The starting design is an 81-residue helical minibinder directed at the lineage-specific thermal regulator protein from Actinomycetota. All structures and outcomes described here are computed predictions, and none has been checked by experiment.

Target sequence: MADQPWPSEWLRGLLSLAVRRTLLEGPTYGYAISTALAEAGFGDVKGGTLYPLLSRLEASGDITSEWRQGDNGPGRKYFRLTPDGESRFQQEATKWAEFAQHTTRFINKEAT

Starting design: SEERRRRLENFLDFLYSYLQFEVEKALARGERSVLERKAEEIMRGIEEILRAFQGFSEEEQREIIRRAREEFREILRRYLA

Predicted structure:
């Protein structure tokens, strides 16, 4: 199990949004995505979790990839949002904000 | 067919990137000496990735795993040499 500051079932529902959010900064490679997520406080996302997600996002057309040559090292596969993927991300991020707000209100509703 | 072979090669390219990720991550954590033990975990990750893809026959899956193992050994040679 990856090192997680949050319950793993919560992250599983959000990881697709979080990964796509990292790609708004521009094309990048898998290890950089993992590092960005850890720096953002989402814990250590294992490759066995990250890469099936990346595969699904590419299959659905939300991201695309290309190999880029390294100057003094091995090339890396870079991932980037497609125009459709960016649009779907914005829509889903808005819906998630509504859902989170709704959920928080419901959970914290108490009789006085 | 040629489209099927192209799909297979594209998937192997994707797996190469995953294997590279796992090696870079292990090295960044100072886990060079335990990479052999992590190899089983990394290969299980390939099974999860295969599950996310549709349309590979059992024969293609066996070929993918065989080639991924070869690629893993080559990546290790390059990073640990």
């Amino acid at each position: 199990m990856a090192d997680q500051p949050w319950p793993s079932e919560w992250l599983r529902g959000l990881l697709s949004l979080a990964v796509r959010r990292t790609l708004l900064e521009g094309p990048t490679y898998g290890y950089a995505i993992s590092t960005a997520l850890a720096e953002a406080g989402f814990g250590d996302v294992k490759g066995g979790t990250l890469y099936p997600l990346l595969s699904r996002l590419e299959a659905s057309g939300d991201i695309t990839s290309e190999w880029r040559q390294g100057d003094n090292g091995p090339g890396r596969k870079y991932f980037r949002l497609t125009p459709d993927g960016e649009s779907r991300f914005q829509q889903e991020a808005t819906k998630w904000a509504e859902f989170a707000q709704h959920t928080t209100r419901f959970i914290n509703k108490e009789a006085t | 067919s040629e489209e099927r072979r192209r799909r297979l090669e594209n998937f192997l390219d994707f797996l190469y990137s995953y294997l590279q990720f796992e090696v870079e991550k292990a090295l960044a954590r100072g886990e060079r000496s335990v990479l052999e033990r992590k190899a089983e975990e990394i290969m299980r990750g390939i099974e999860e990735i295969l599950r996310a893809f549709q349309g590979f026959s059992e024969e293609e899956q066996r070929e993918i795993i065989r080639r991924a193992r070869e690629e893993f050994r080559e990546i290790l040679r390059r990073y640990l040499a």

The binder's first helix supplies most of the interface. Its Phe14, Tyr18 and Phe21 gather around target Tyr51, to which its Ser17 forms a hydrogen bond. Binder Asp13 and Tyr16 lie against target Trp67. Farther along, binder Glu24 pairs with target Arg76, and binder Lys25 and Arg29 with target Asp44. The second helix sets Ile49, Ala52 and Phe53 along the target helix bearing Tyr51, Pro52 and Ser55. Each variant is compared with the baseline, the best design up to that point.

The first variant carries F53L, and predicted affinity increases. The phenylalanine touches only target Ser55, whereas the leucine also reaches Pro52. A branched aliphatic side chain may fit beside the proline ring more easily than a broad, rigid aromatic one. F53L joins the baseline.

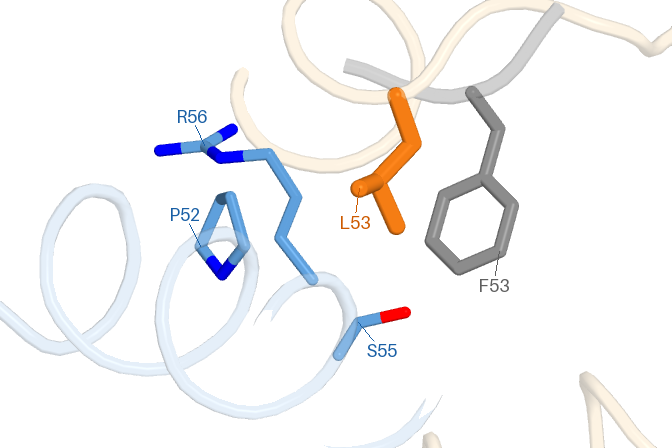
F53L beside target Pro52, Ser55 and Arg56, with the old binder laid onto the new pose, the old side chain gray, the new one orange and target residues blue. Each close-up shows one of several predicted models, with close polar atoms joined by dashes; the text counts only contacts that most of the models share.

E22L, in the first helix, gives a much poorer predicted binder. The glutamate only grazes target Gly47, and the leucine finds no lasting partner. Elsewhere, binder Gln20, Ala28 and Leu53 lose contact with target Trp67, Tyr31 and Ser55, respectively. Although other contacts form, this suggests that a peripheral replacement can unsettle the seating of the whole binder.

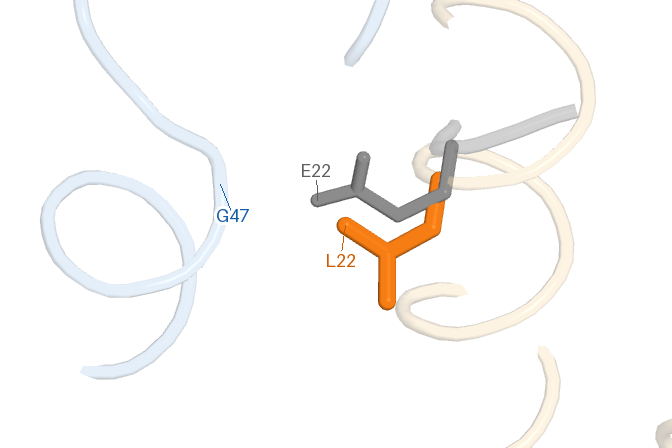
E22L near target Gly47.

With F14L, L50I and L53F together, predicted affinity decreases sharply. Binder Leu14 keeps target Tyr51 but gives up Ser55 and Phe79, while the restored Phe53 loses target Pro52 and scarcely meets Ser55. Binder position 50 has no regular contact in either form. Thinner packing along the target helix is a plausible cause, though the replacements are not separated here.

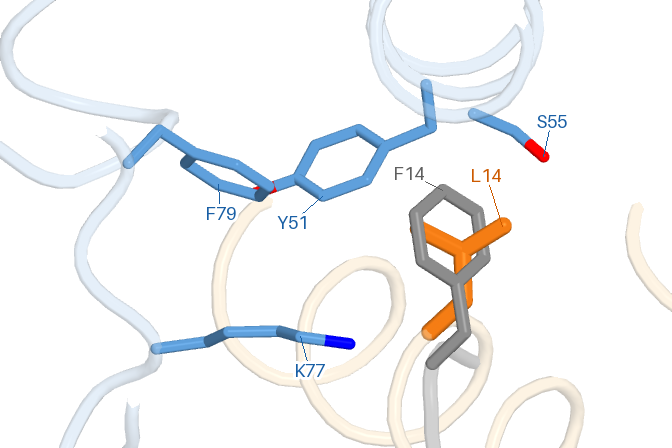
F14L with target Tyr51, Ser55, Lys77 and Phe79.

The variant combining F21W and L53V is a far poorer predicted binder, and it cannot be placed reliably on the target. In the baseline, binder Phe21 nestles among target Gly30, Tyr31, Ser34, Gly47 and Tyr51. Glycines let a ring approach the backbone closely, and tryptophan may be too large for that space. Valine, meanwhile, has less reach than leucine and is less suited to a helix.

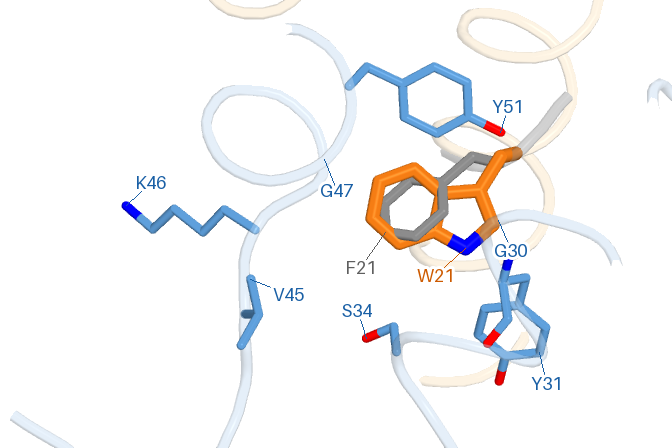
F21W among target Gly30, Tyr31, Ser34, Gly47 and Tyr51.

Y16K, E24D and R78E come next, and predicted affinity increases greatly. Binder Lys16 rests on target Trp67 as the tyrosine does, and Asp24 preserves both the contact with target Tyr31 and the salt bridge to Arg76. Position 78, in the binder's third helix, stays out of the interface. Binder Ser17 gains packing against target Tyr51, while binder Gln20 loses its contacts with target Trp67 and Gly75, and binder Lys25 its bridge to target Asp44. The shorter aspartate may hold the same charge pair with less flexibility, but no single replacement can be credited. All three pass into the baseline.

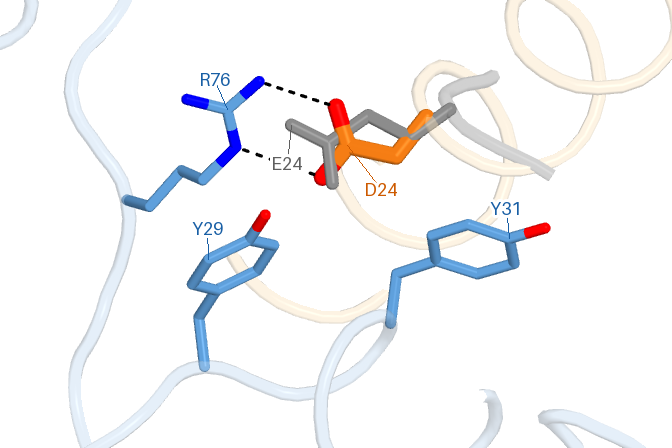
E24D with target Tyr29, Tyr31 and Arg76.

Introducing D13N, Y18K and L53P makes a much poorer predicted binder, with no dependable binding orientation. Each replacement has a possible cost. Asparagine lacks the charge that pairs binder Asp13 with target Lys77, and lysine lacks the ring that binder Tyr18 lays against target Gly47 and Tyr51. Proline cannot donate a backbone hydrogen bond and may distort the end of the second helix.

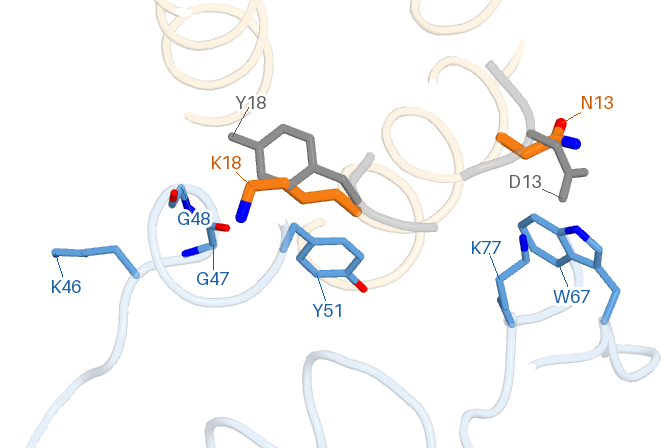
Y18K and D13N, laid onto the earlier design's pose, near target Gly47, Tyr51, Trp67 and Lys77.

For Q54G with Y79L, predicted affinity increases. Binder position 54, in the loop after the second helix, has no stable target contact before or after. In the third helix, Tyr79 merely brushes target Pro74, and the leucine lets even that go. The contacts do not explain the gain, although glycine may ease the turn between helices. Both replacements are kept.

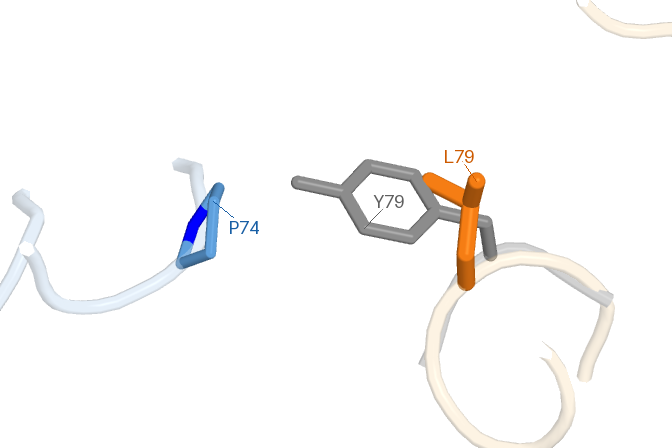
Y79L near target Pro74.

Y18W and Q20F enlarge side chains on the first helix, and predicted affinity decreases steeply. Binder Trp18 adds target Gly48 to its neighbors, and Phe20 spreads from target Pro74 onto Trp67, Gly75 and Arg76. However, binder Ser17 and Ile49 no longer pack against target Tyr51, and binder Ala52 leaves target Pro52. The added bulk appears to win local contacts at the expense of central ones.

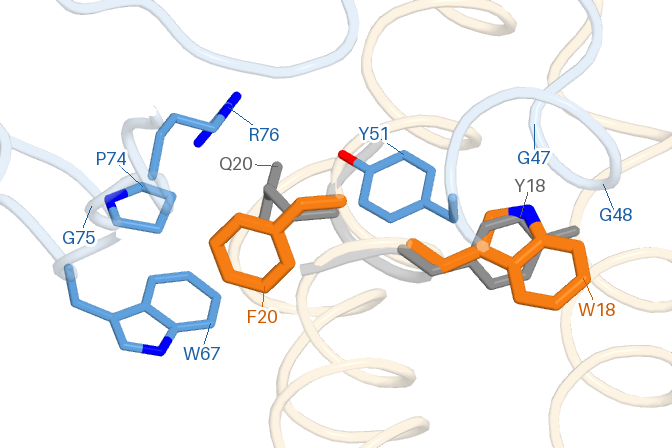
Q20F and Y18W with target Gly47, Gly48, Tyr51, Trp67, Pro74, Gly75 and Arg76.

A variant with E9N, D24E and L53F is a much poorer predicted binder. Binder position 9 engages the target in neither form, and the residues restored at 24 and 53 keep the baseline's partners. Some earlier peripheral contacts return, but binder Ser17 and Ile49 again lose their packing on target Tyr51. The larger side chains may hold the binder in a less snug position even while touching the same residues.

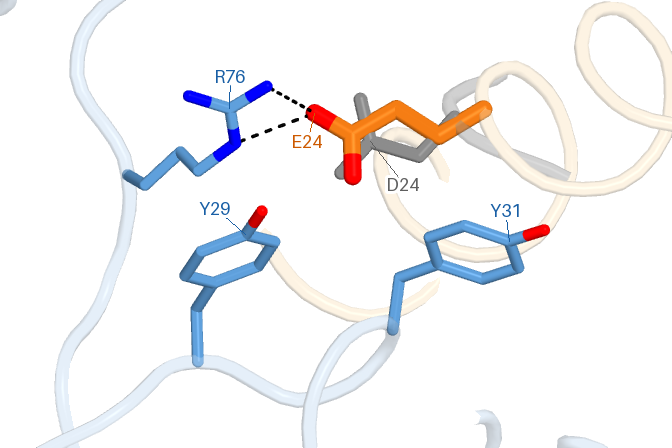
D24E beside target Tyr29, Tyr31 and Arg76.

When Q20W, F21T and D24F are combined, predicted affinity decreases greatly, and no trustworthy complex emerges. Threonine is probably too small to fill the site of binder Phe21, which by now includes target Leu50. Phenylalanine at binder position 24 cannot form the salt bridge to target Arg76. Either loss could be decisive.

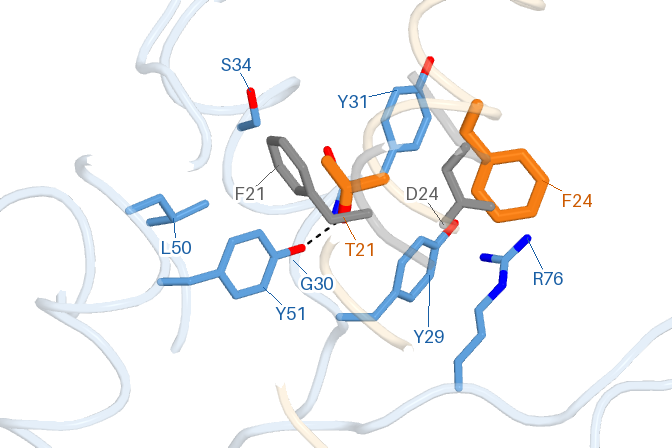
F21T and D24F with target Gly30, Tyr31, Ser34, Leu50, Tyr51 and Arg76.

K16Y, K25E and A52M yield a far poorer predicted binder. Binder Tyr16 still lies on target Trp67. Binder Glu25 keeps target Tyr31 but brings a negative charge close to target Asp44, where repulsion is likely. On the second helix, Met52 extends past target Pro52 to Arg56, while its neighbor Leu53 loses that proline, so crowding may also contribute.

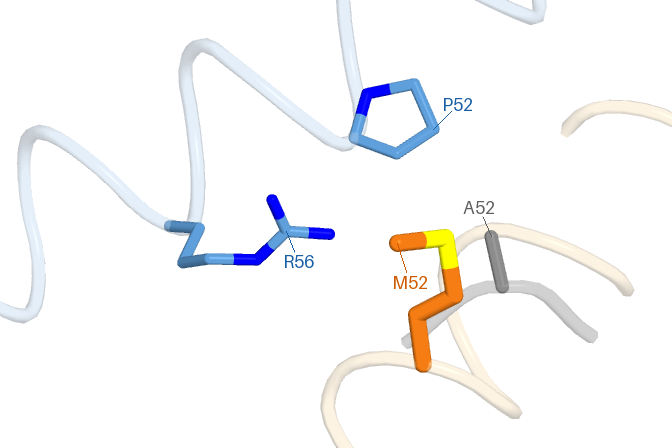
A52M beside target Pro52 and Arg56.

With L53S alone, predicted affinity decreases sharply. The small polar serine retains neither of the leucine's contacts with target Pro52 and Ser55, and binder Phe21 also slips away from target Leu50. Together with the gain from F53L, this suggests that the site needs a nonpolar side chain of about leucine's size and shape.

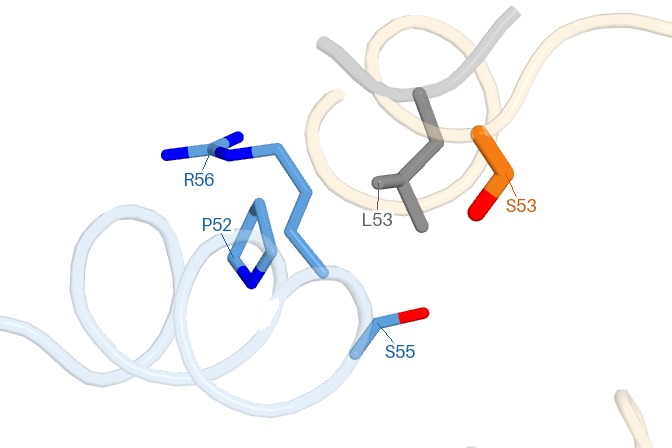
L53S with target Pro52, Ser55 and Arg56.

F14L on its own leaves predicted affinity essentially unchanged. Leucine covers target Tyr51 and Ser55 just as phenylalanine does, so an aromatic ring seems unnecessary here. The earlier loss with F14L, L50I and L53F may therefore owe more to the other replacements, although the baseline has since changed. The binder keeps Phe14.

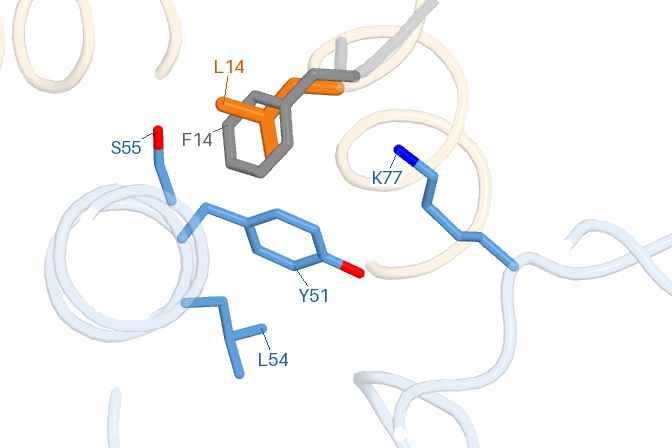
F14L near target Tyr51, Leu54, Ser55 and Lys77.

I49L exchanges isomers on the second helix and produces a poorer predicted binder. The isoleucine spans target Tyr51 and Pro52, but the leucine meets only the proline, and binder Phe21 loses target Leu50. Since size and hydrophobicity hardly change, the position of the side chain's branch is the likely difference.

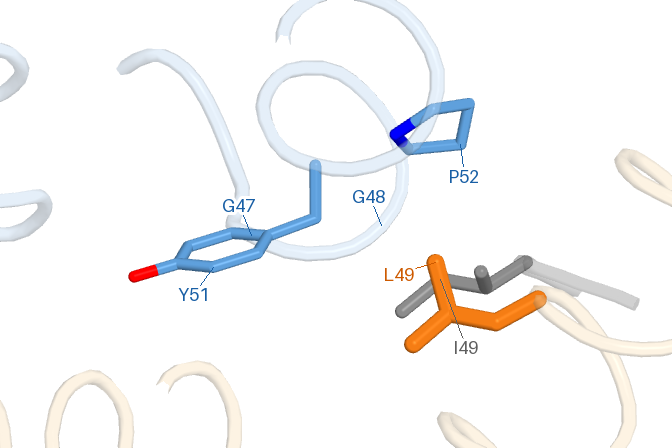
I49L with target Gly47, Gly48, Tyr51 and Pro52.

On making R32P, R62E and E74A, predicted affinity decreases greatly. Binder position 32 lies in the loop after the first helix, and 62 and 74 in the third helix. None holds a target contact before or after, so the interface offers no explanation. The proline may constrain the loop, or the altered charges may disturb the binder's own fold.

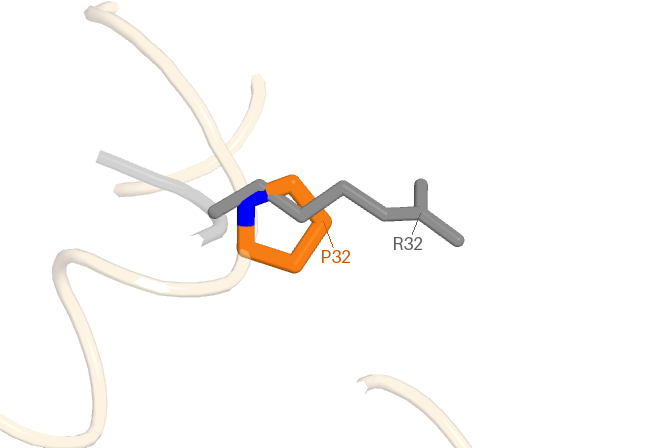
R32P in the binder, with no target residue close enough to be drawn.

The E22F, D24L and K25E variant is a much poorer predicted binder and has no well-defined placement on the target. Leucine removes the charge with which binder Asp24 engages target Arg76, and binder Glu25 could again repel target Asp44. Binder position 22 also turns hydrophobic, as in the unfavorable E22L. The charge pattern on this stretch of helix probably matters.

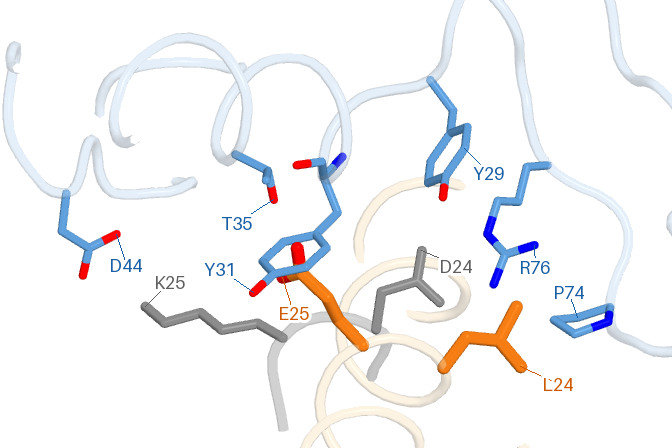
K25E and D24L, laid onto the earlier design's pose, near target Tyr31, Asp44 and Arg76.

With Q20W by itself, predicted affinity stays about the same. The glutamine touches target Pro74, and the tryptophan adds Trp67 and Arg76 to no evident benefit. Bulk is thus tolerated at binder position 20, which points toward the accompanying replacements in the earlier variants containing Q20W or, less directly, Q20F. Gln20 remains in the baseline.

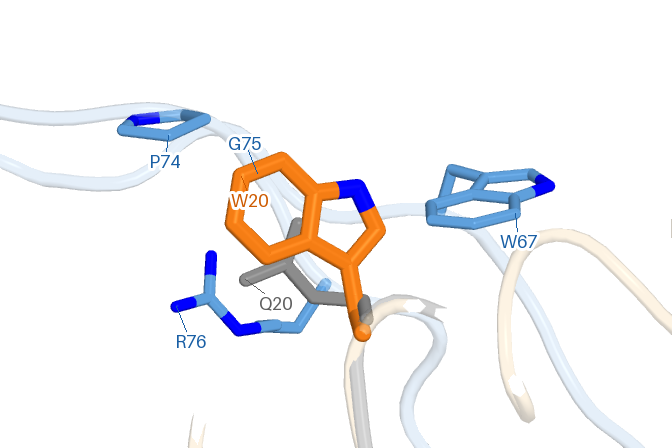
Q20W beside target Trp67, Pro74, Gly75 and Arg76.

Pairing F14Y with A52G gives a poorer predicted binder. Binder Tyr14 adds packing on target Leu54, Lys77 and Phe79, with hydrogen bonds to the Leu54 backbone and to Glu58. The second helix, however, loosens: its Gly52 loses target Pro52, its Ile49 target Tyr51, and its Leu53 target Ser55. Glycine removes a methyl group and tends to destabilize helices, which may outweigh the new bonds, though the tyrosine could itself shift the fit.

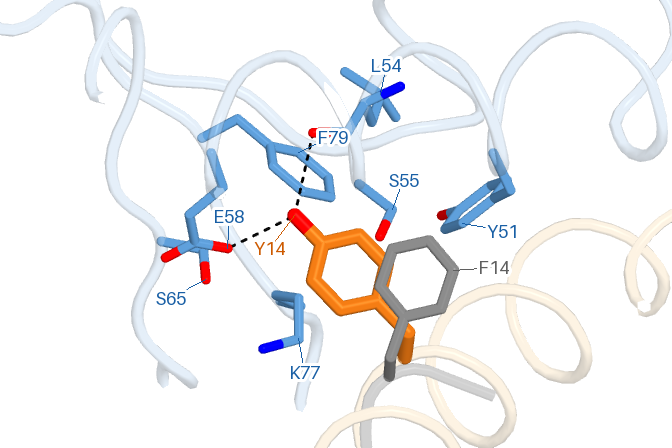
F14Y with target Tyr51, Leu54, Ser55, Glu58, Lys77 and Phe79.

The best design overall carries Y16K, E24D, F53L, Q54G, R78E and Y79L. It is a far better predicted binder than the starting design, and its interface is modelled with confidence.

Final design: SEERRRRLENFLDFLKSYLQFEVDKALARGERSVLERKAEEIMRGIEEILRALGGFSEEEQREIIRRAREEFREILRELLA

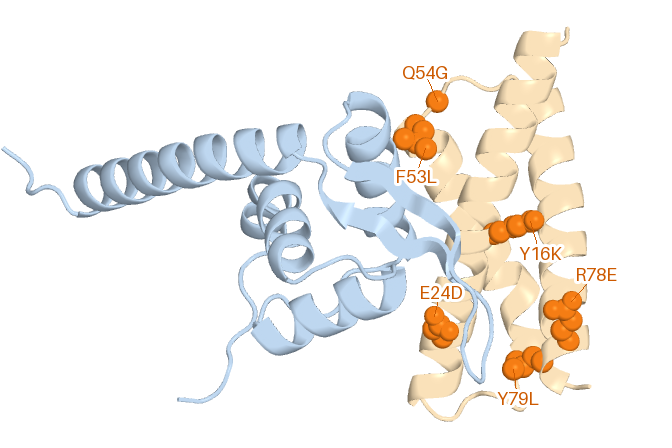
The whole final complex, with the target pale blue, the binder pale orange and the side chains that differ from the start as orange spheres.

The predictions favor a binder that fits closely around target Tyr51 and Pro52. On the binder's first helix, that means phenylalanine at 21 against the glycine-lined surface, tyrosine at 18, a small hydrogen-bonding serine at 17, and phenylalanine or leucine at 14. On the second, it means isoleucine at 49, alanine at 52 and leucine at 53, with the choices at 49 and 53 supported by single replacements. Around this center, the favored design matches the target's charges: binder Asp13 with target Lys77, binder Asp24 with target Arg76, and binder Arg29 with target Asp44. Binder Lys16 and Lys25 rest on target Trp67 and Tyr31, while binder position 20 accepts glutamine or tryptophan.

The predictions argue against serine at binder position 53 and a hydrophobic residue at 22. On the less direct evidence of combined replacements, they also disfavor resizing 18, 21 or 52, removing the acid at 24, adding one at 25, and placing proline at 32 or 53. Extra contacts at the rim are not expected to help when they cost packing on the target's Tyr51 and Pro52.